# A minibinder for a DUF1934 protein

The surface this minibinder covers, on a DUF1934 domain-containing protein from Eubacteriales, is made of strands, their connecting loops and a short helical turn. The binder meets it mainly with its first helix and the loop that follows. All structures and binding effects here are computed, not measured, and may be mistaken.

Target: MKEKRIIKVTGLQKPINEETHEIELVTEGTCYEKNENLYIVYEESEISGMEGTTTTLKLEGEDKVVLSRYGTSASQMVFQESKRVNSFYDTLYGQFKMELITHHLDIQVDQDTKRGHIEIHYDLNITGLMESSNKLKIQLM

Starting binder: MEVIRSEDGRRIKLILDEEDKKFQFEIFKYLLPYLLNIGAKNPLAKIGKVKVLLDEEGTITIEGESKEDAEKVAREIREFLERLKEAARNQ

Co-folded model of the target and the binder:
């Protein structure tokens, strides 16, 4: 059963030696449960620079979030506290190694009402290109 | 390089010629710390209040809140490209 929710996404990105960039997106999305995991789905917009991309958050229990993007952007980020996850960043100029380290993961979403928030603090390293410190907060209203 | 400006000057398109395109990766790296859309094939960056889009065809679109903001970022990118070209001539 898919239920509609107002979703507020706040992203803070601080590249090394650069100012913090903040993005805030408020949109309507859908939430549903499948195989005991909660899924949150919303469309990105020009505000996030990913117009034409659908973002899916899969909440696995209280300790893991898988963020998947499909459309004009395609990526997957796995957030699990104290876990280092390696993946690749595909560009027009080739594939680059990407490393993600989750420092803090807080899932406060009521499974019955599908309301609450998720807060994620993580570092991102794209080898040879950049490093950033990031905060992502998702509010289900 | 061809430079196209909107009537109010807030949008500037830098159309890269074949010599410019040899340095597209370096321009991408210049924009990388400012990217809003890591994972997208057409990078979109924000430098202060100025948006910069690099597309697959080598066009850089710069949109500022003012003509002055857009011109400043366009100048910085063009100067960066010229420095790359000078360095390449000295090899």
């Amino acid at each position: 059963m898919k239920e509609k929710r107002i979703i507020k996404v706040t992203g803070l990105q601080k590249p090394i030696n650069e100012e913090t960039h903040e993005i805030e997106l408020v949109t309507e999305g859908t939430c549903y449960e499948k195989n005991e995991n909660l899924y949150i789905v919303y469309e990105e917009s020009e505000i996030s620079g990913m117009e034409g991309t659908t973002t899916t958050l899969k909440l696995e229990g209280e300790d893991k979030v898988v963020l998947s993007r499909y459309g004009t952007s395609a990526s997957q980020m796995v957030f699990q506290e104290s876990k280092r996850v390696n993946s690749f960043y595909d560009t027009l100029y080739g594939q680059f190694k990407m490393e993600l380290i989750t420092h803090h993961l807080d899932i406060q979403v009521d499974q019955d009402t599908k309301r609450g928030h998720i807060e994620i603090h993580y570092d991102l390293n794209i080898t040879g290109l950049m490093e950033s410190s990031n905060k992502l907060k998702i509010q289900l209203m | 390089m061809e430079v196209i400006r909107s009537e109010d000057g807030r949008r500037i398109k830098l159309i890269l010629d074949e010599e410019d395109k040899k340095f597209q990766f370096e321009i991408f790296k210049y924009l990388l710390p400012y990217l809003l859309n890591i994972g997208a094939k057409n990078p979109l960056a924000k430098i202060g209040k100025v948006k910069v889009l690099l597309d697959e065809e080598g066009t850089i679109t710069i949109e500022g809140e003012s003509k002055e903001d857009a011109e400043k970022v366009a100048r910085e990118i063009r100067e960066f490209l010229e420095r790359l070209k000078e360095a390449a001539r000295n090899q």

Target residues are labelled as such; all others are the binder's. Each mutant is made from the running best, initially the starting binder, and compared with it.

## Mutant 1

Q: Helix residues K29 and L32 rest on target L129, L32 also on target M130, and loop residue Y34 on target E18 and H21. Do K29->R, L32->V and Y34->H improve complementarity?

A: Yes, predicted binding improves, making this the running best. The pose shifts, V32 keeps leucine's partners, and H34 makes only glancing contact. R29 hydrogen-bonds to the backbone of target G128, which may help, though no mutation is tested alone.

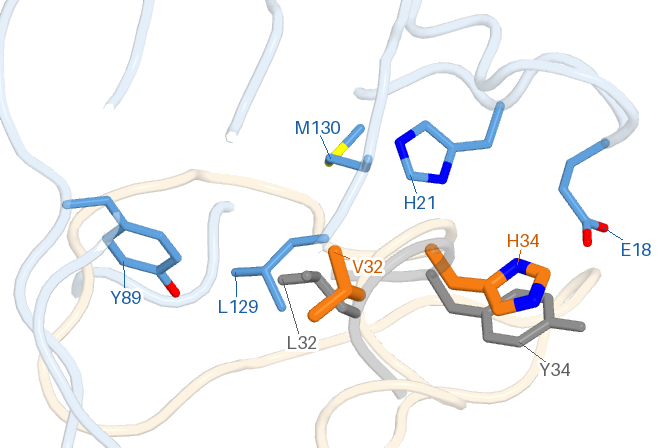
L32->V and Y34->H near target E18, H21, L129 and M130, with old side chains gray, new ones orange and target residues blue. Here and below, any dashes link polar atoms that lie close in one sampled model; a bond that most other predictions lack is treated as absent in the text.

## Mutant 2

Q: Helix residue F25 lies against target Y93, F96 and L129, and loop residue P33 against target E18. True or false: F25->M with P33->K would outperform the running best.

A: False, it is predicted to underperform. No reliable pose emerges; losing an aromatic ring or proline's rigidity could be responsible.

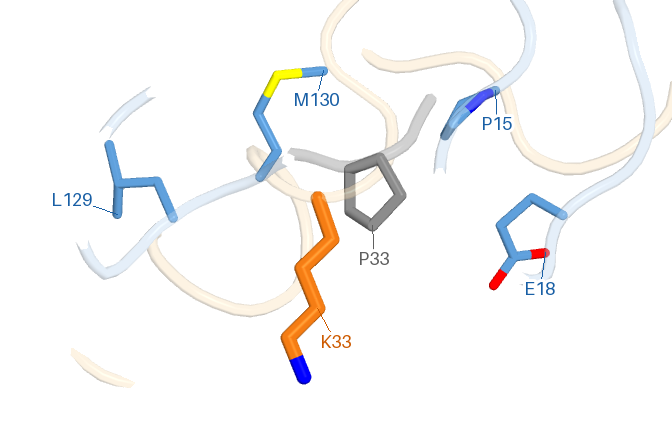
P33->K near target P15 and E18.

## Mutant 3

Q: Helix residue F28 contacts target Y89, T91, Y93 and L129. In the loop, A40 grazes target G49, M50 and S73, and K41 grazes target T72. Are F28->A, A40->I and K41->R harmful or helpful?

A: Very harmful, the model suggests. The binder's placement is uncertain, but alanine plausibly leaves a gap where the ring sat.

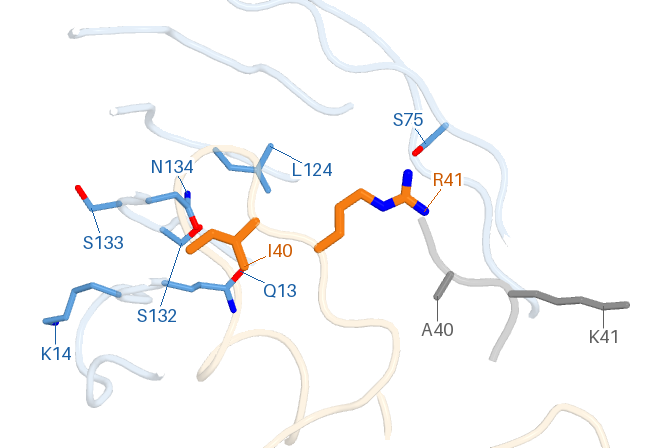
A40->I and K41->R overlaid on the earlier pose, near target Q13, S75 and L124.

## Mutant 4

Q: In the loop, N37 touches target M50, and I38 touches target L124 and I126. Do N37->D and I38->F improve the fit?

A: Yes, modelled binding improves, and both carry forward. In a shifted pose, D37 adds a hydrogen bond to target S73, and F38 also reaches target Y89 and M130. G39 bonds backbone to backbone with target A74, and K51 to the backbone of target E46. The larger ring probably fills the hydrophobic patch better while aspartate secures the loop.

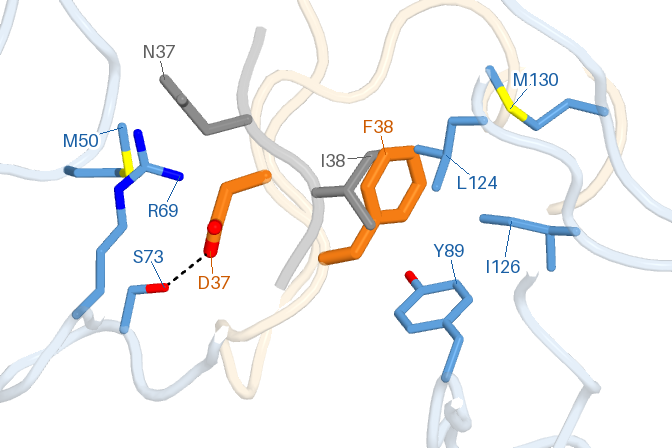
N37->D and I38->F among target M50, S73, Y89, L124 and I126.

## Mutant 5

Q: H34 touches target E18, L35's backbone bonds to target Q13, and D37 engages target M50 and S73. True or false: H34->Y, L35->I and D37->N would beat the running best.

A: False, the prediction is far worse. Y34 hydrogen-bonds to target E18 and N37 to the backbone of target G49, but the bonds from positions 35, 39 and 51 vanish, as does the one to target S73. The loop seems to lose its seating.

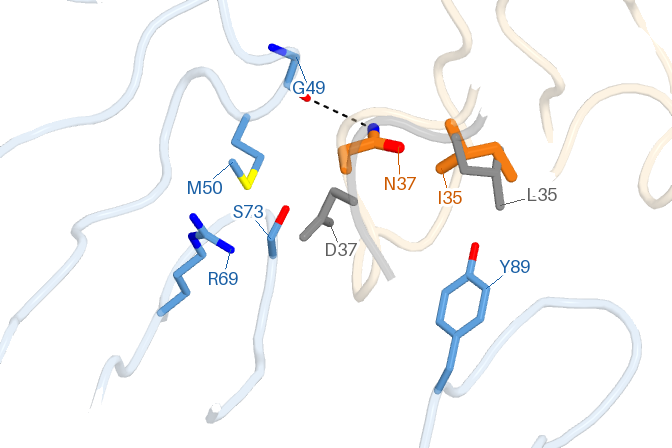
D37->N and L35->I near target G49, M50, S73 and Y89.

## Mutant 6

Q: F28 sits against target Y89, T91, Y93 and L129, P33 against target P15, and D37 against target M50 and S73. Do F28->L, P33->A and D37->N hurt or help?

A: They hurt badly in the prediction, which finds no convincing pose. Ring, rigidity and charge disappear together, so any could matter.

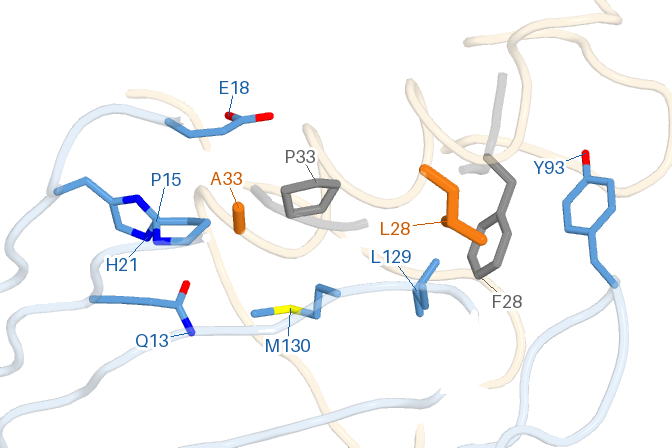
F28->L and P33->A near target P15, Y93 and L129.

## Mutant 7

Q: D37 hydrogen-bonds to target S73, while A40 brushes target T72 and S73. Do D37->L and A40->K improve complementarity?

A: No, computed binding worsens sharply, with no dependable pose. Leucine's side chain cannot hydrogen-bond, and lysine may be repelled by target R69.

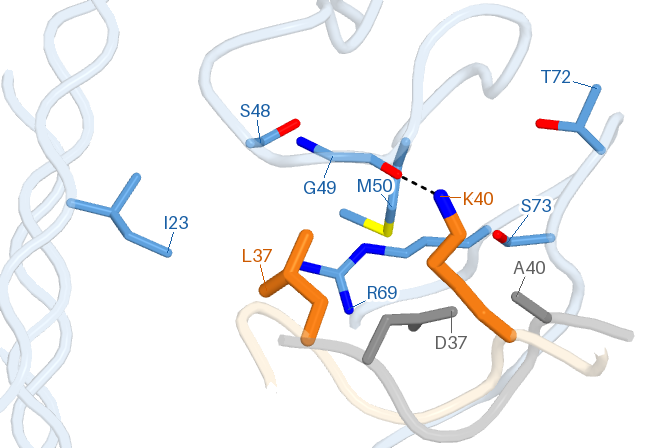
D37->L and A40->K near target M50, R69, T72 and S73.

## Mutant 8

Q: G39 pairs with the backbone of target A74, and loop residue P43 skims target Y89. True or false: G39->D with P43->D would outperform the running best.

A: False, it is expected to fall far behind. Its pose is unresolved; replacing glycine and proline may alter the loop's shape.

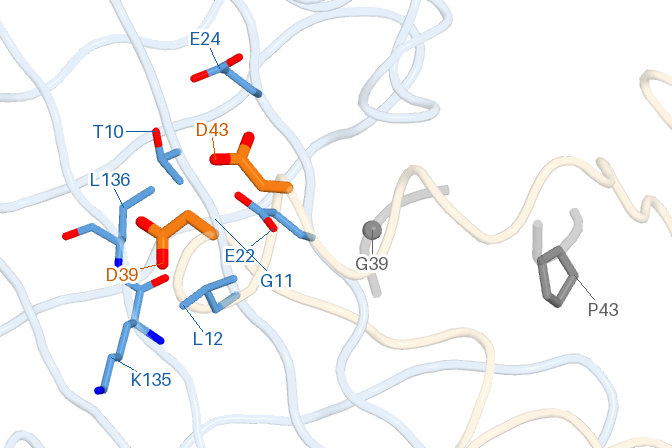
G39->D and P43->D overlaid on the earlier pose, near target G11, E22 and E24.

## Mutant 9

Q: H34 touches target E18, L36 lightly meets target I23, S48 and G49, and strand residue K51 bonds to the backbone of target E46. Are H34->Y, L36->F and K51->S harmful or helpful?

A: Helpful, by prediction, giving a new running best. Y34 rests on target H21, and F36 spreads across target G11, Q13, H21, E22 and I23. P33 gains a backbone bond to target Q13, and F38 reaches target M98, though positions 29 and 51 lose their bonds. The broad F36 ring is a likely contributor, covering strands that leucine hardly reached.

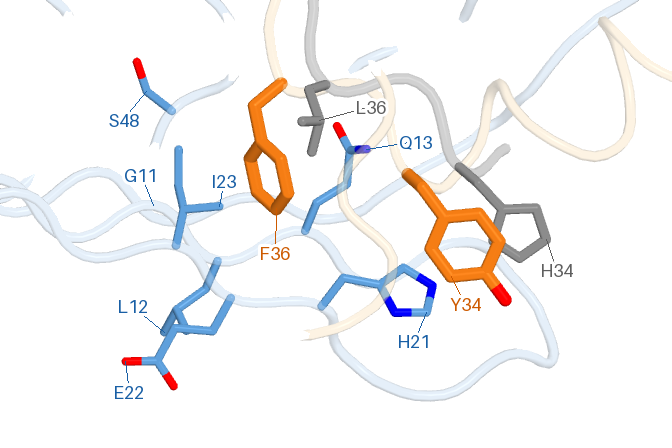
L36->F and H34->Y beside target G11, Q13, H21 and I23.

## Mutant 10

Q: Helix residue Q24 hydrogen-bonds to target Y93, P33 meets target Q13, P15 and E18, and F38 nestles among target Y89, M98, L124, I126 and M130. Do Q24->E, P33->G and F38->K improve the fit?

A: No, predicted binding is much worse. No pose is trustworthy, but burying lysine's charge among hydrophobic residues would be costly.

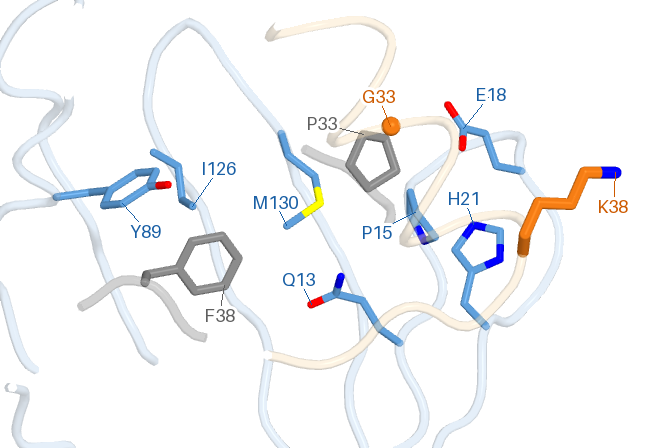
F38->K and P33->G overlaid on the earlier pose, near target P15, Y89 and I126.

## Mutant 11

Q: D37 now forms a salt bridge with target R69 besides bonding to target S73, and G39 pairs with target A74. True or false: D37->E with G39->N would beat the running best.

A: False, it trails far behind in the model. E37 keeps the salt bridge but hydrogen-bonds to target S75 instead, and N39 lies against that serine, losing the backbone pairing. Charge alone appears insufficient without the right loop geometry.

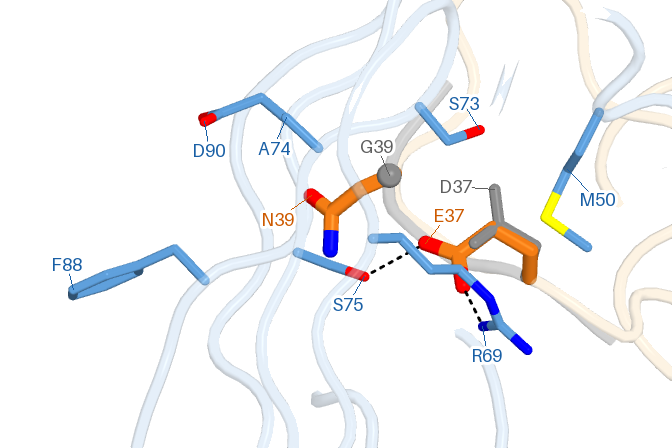
D37->E and G39->N near target R69, S73, A74 and S75.

## Mutant 12

Q: V32 contacts target L129 and M130, and F36 covers the target strands around G11 and I23. Are V32->L and F36->R harmful or helpful?

A: Harmful, according to the prediction. L32 keeps the same partners. R36 bonds to the backbone of target G11 but packs only against target I23, and F25 loses target F96. A hydrogen bond seemingly cannot replace the ring's coverage.

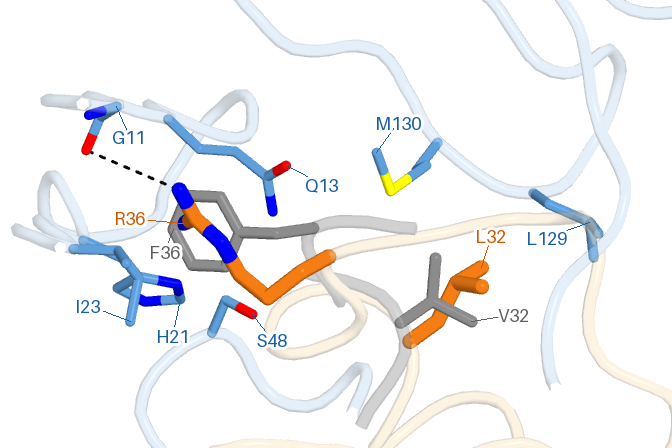
F36->R and V32->L near target G11, I23, L129 and M130.

## Mutant 13

Q: V32 leans on target L129 and M130, and G39 bonds to target A74. Do V32->L and G39->Y improve complementarity?

A: No, modelled binding drops steeply, and no clear pose remains. Since mutant 12 accommodates L32, crowding by tyrosine is the likelier cause.

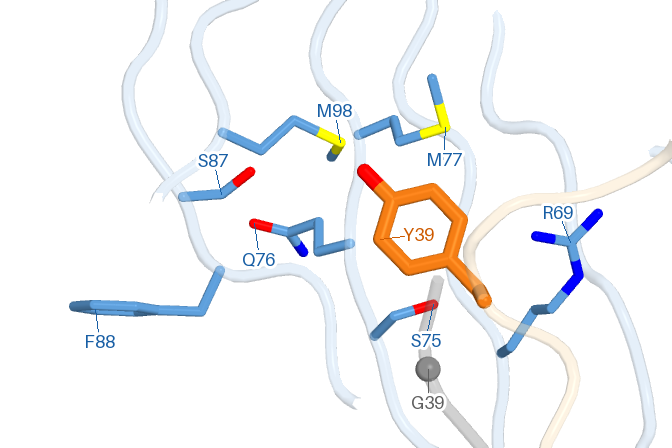
G39->Y near target R69, S75 and F88.

## Mutant 14

Q: F36 spans the target strands around G11 and I23, and D37 engages target M50, R69 and S73. True or false: F36->L with D37->N would outperform the running best.

A: False, it is predicted to do far worse. L36 retains only target I23, N37 only target M50, and the bonds from Q24 and G39 disappear. Less coverage and no salt bridge probably loosen the interface.

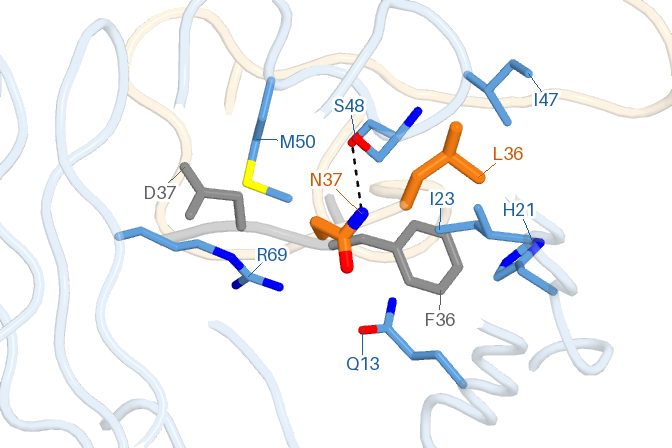
F36->L and D37->N near target H21, I23, M50 and R69.

## Mutant 15

Q: D37 pairs with target R69, and F38 fills the target patch around Y89 and L124. Do D37->N and F38->I hurt or help?

A: They hurt greatly in the model, leaving the pose uncertain. This reverses mutant 4, supporting the pair's value without separating their contributions.

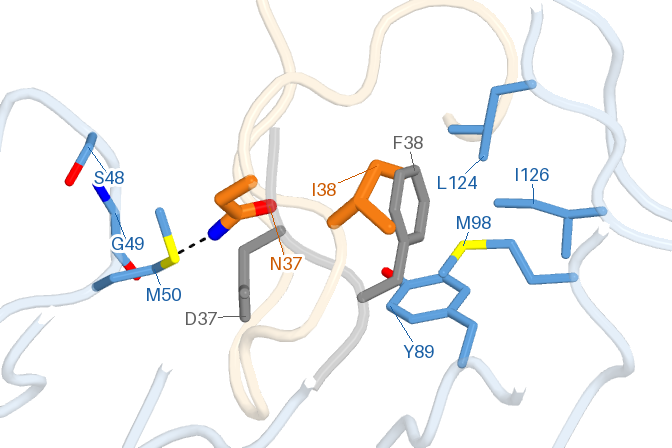
F38->I and D37->N near target M50, Y89, L124 and I126.

## Mutant 16

Q: F28 and F38 both touch target Y89, within neighboring hydrophobic patches. Do F28->I and F38->V improve the fit?

A: No, expected binding is far poorer, without a credible pose. Both replacements are hydrophobic, so size and shape probably matter too.

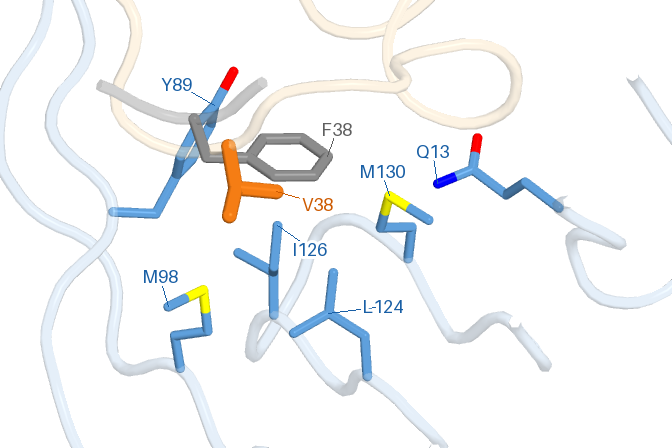
F38->V among target Y89, M98, L124 and I126.

## Mutant 17

Q: P33 meets target Q13, P15 and E18, and G39 meets target A74. True or false: P33->Y with G39->V would beat the running best.

A: False, the prediction is much poorer. The binder finds no settled placement, perhaps because bulkier residues distort its loop.

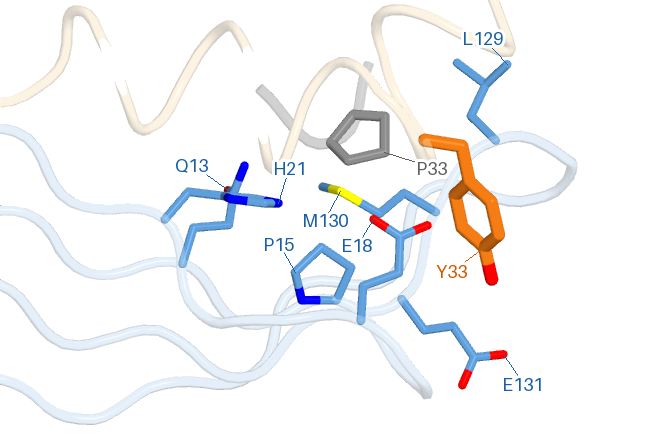
P33->Y overlaid on the earlier pose, near target Q13, P15 and E18.

## Mutant 18

Q: R29 rests on target L129, and loop residue L44 on target G49. Are R29->K and L44->R harmful or helpful?

A: Helpful, the model suggests, and this becomes the running best. Both positions keep their contacts, and R44 adds a salt bridge with target E46, the likeliest source of the gain.

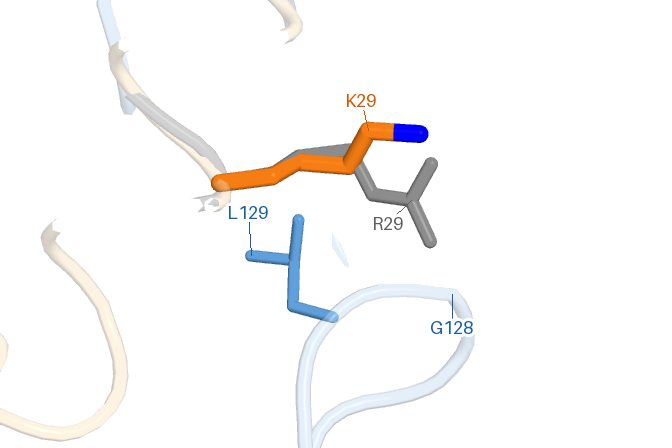
R29->K beside target G128 and L129.

## Mutant 19

Q: Q24 hydrogen-bonds to target Y93, and G39 to target A74. Do Q24->Y and G39->S improve complementarity?

A: No, predicted binding worsens greatly, with no reliable pose. Even serine may be too large at 39, though losing glutamine's bond could also contribute.

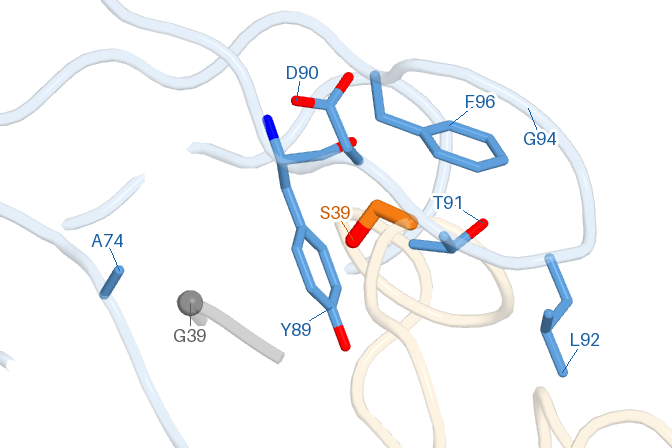
G39->S overlaid on the earlier pose, near target A74, Y89 and D90.

## What the target favors

Mutant 18 is the overall best, with a confidently modelled interface and far better predicted binding than the start. It carries L32->V, L36->F, N37->D, I38->F, L44->R and K51->S.

Final binder: MEVIRSEDGRRIKLILDEEDKKFQFEIFKYLVPYLFDFGAKNPRAKIGKVSVLLDEEGTITIEGESKEDAEKVAREIREFLERLKEAARNQ

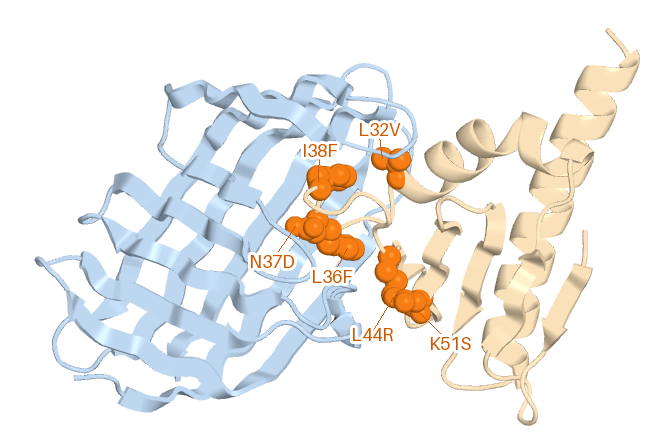
The final complex, with the target pale blue, the binder pale orange and side chains that differ from the start as orange spheres.

Because mutations always come in groups, individual preferences are inferences. The predictions favor phenylalanine at helix positions 25 and 28, against target Y93 and L129, and at loop positions 36, over the target strands around G11 and I23, and 38, among target Y89, M98, L124 and I126.

Around these rings, they favor glutamine at 24 for target Y93, a compact hydrophobic residue at 32, aspartate at 37 for target R69 and S73, and arginine at 44 for target E46. P33, L35 and G39 supply backbone bonds to target Q13 and A74. Positions 29 and 34 appear more tolerant.

The predictions argue against replacing the rings with aliphatic or charged side chains, neutralizing or lengthening D37, removing P33, or adding any side chain at 39.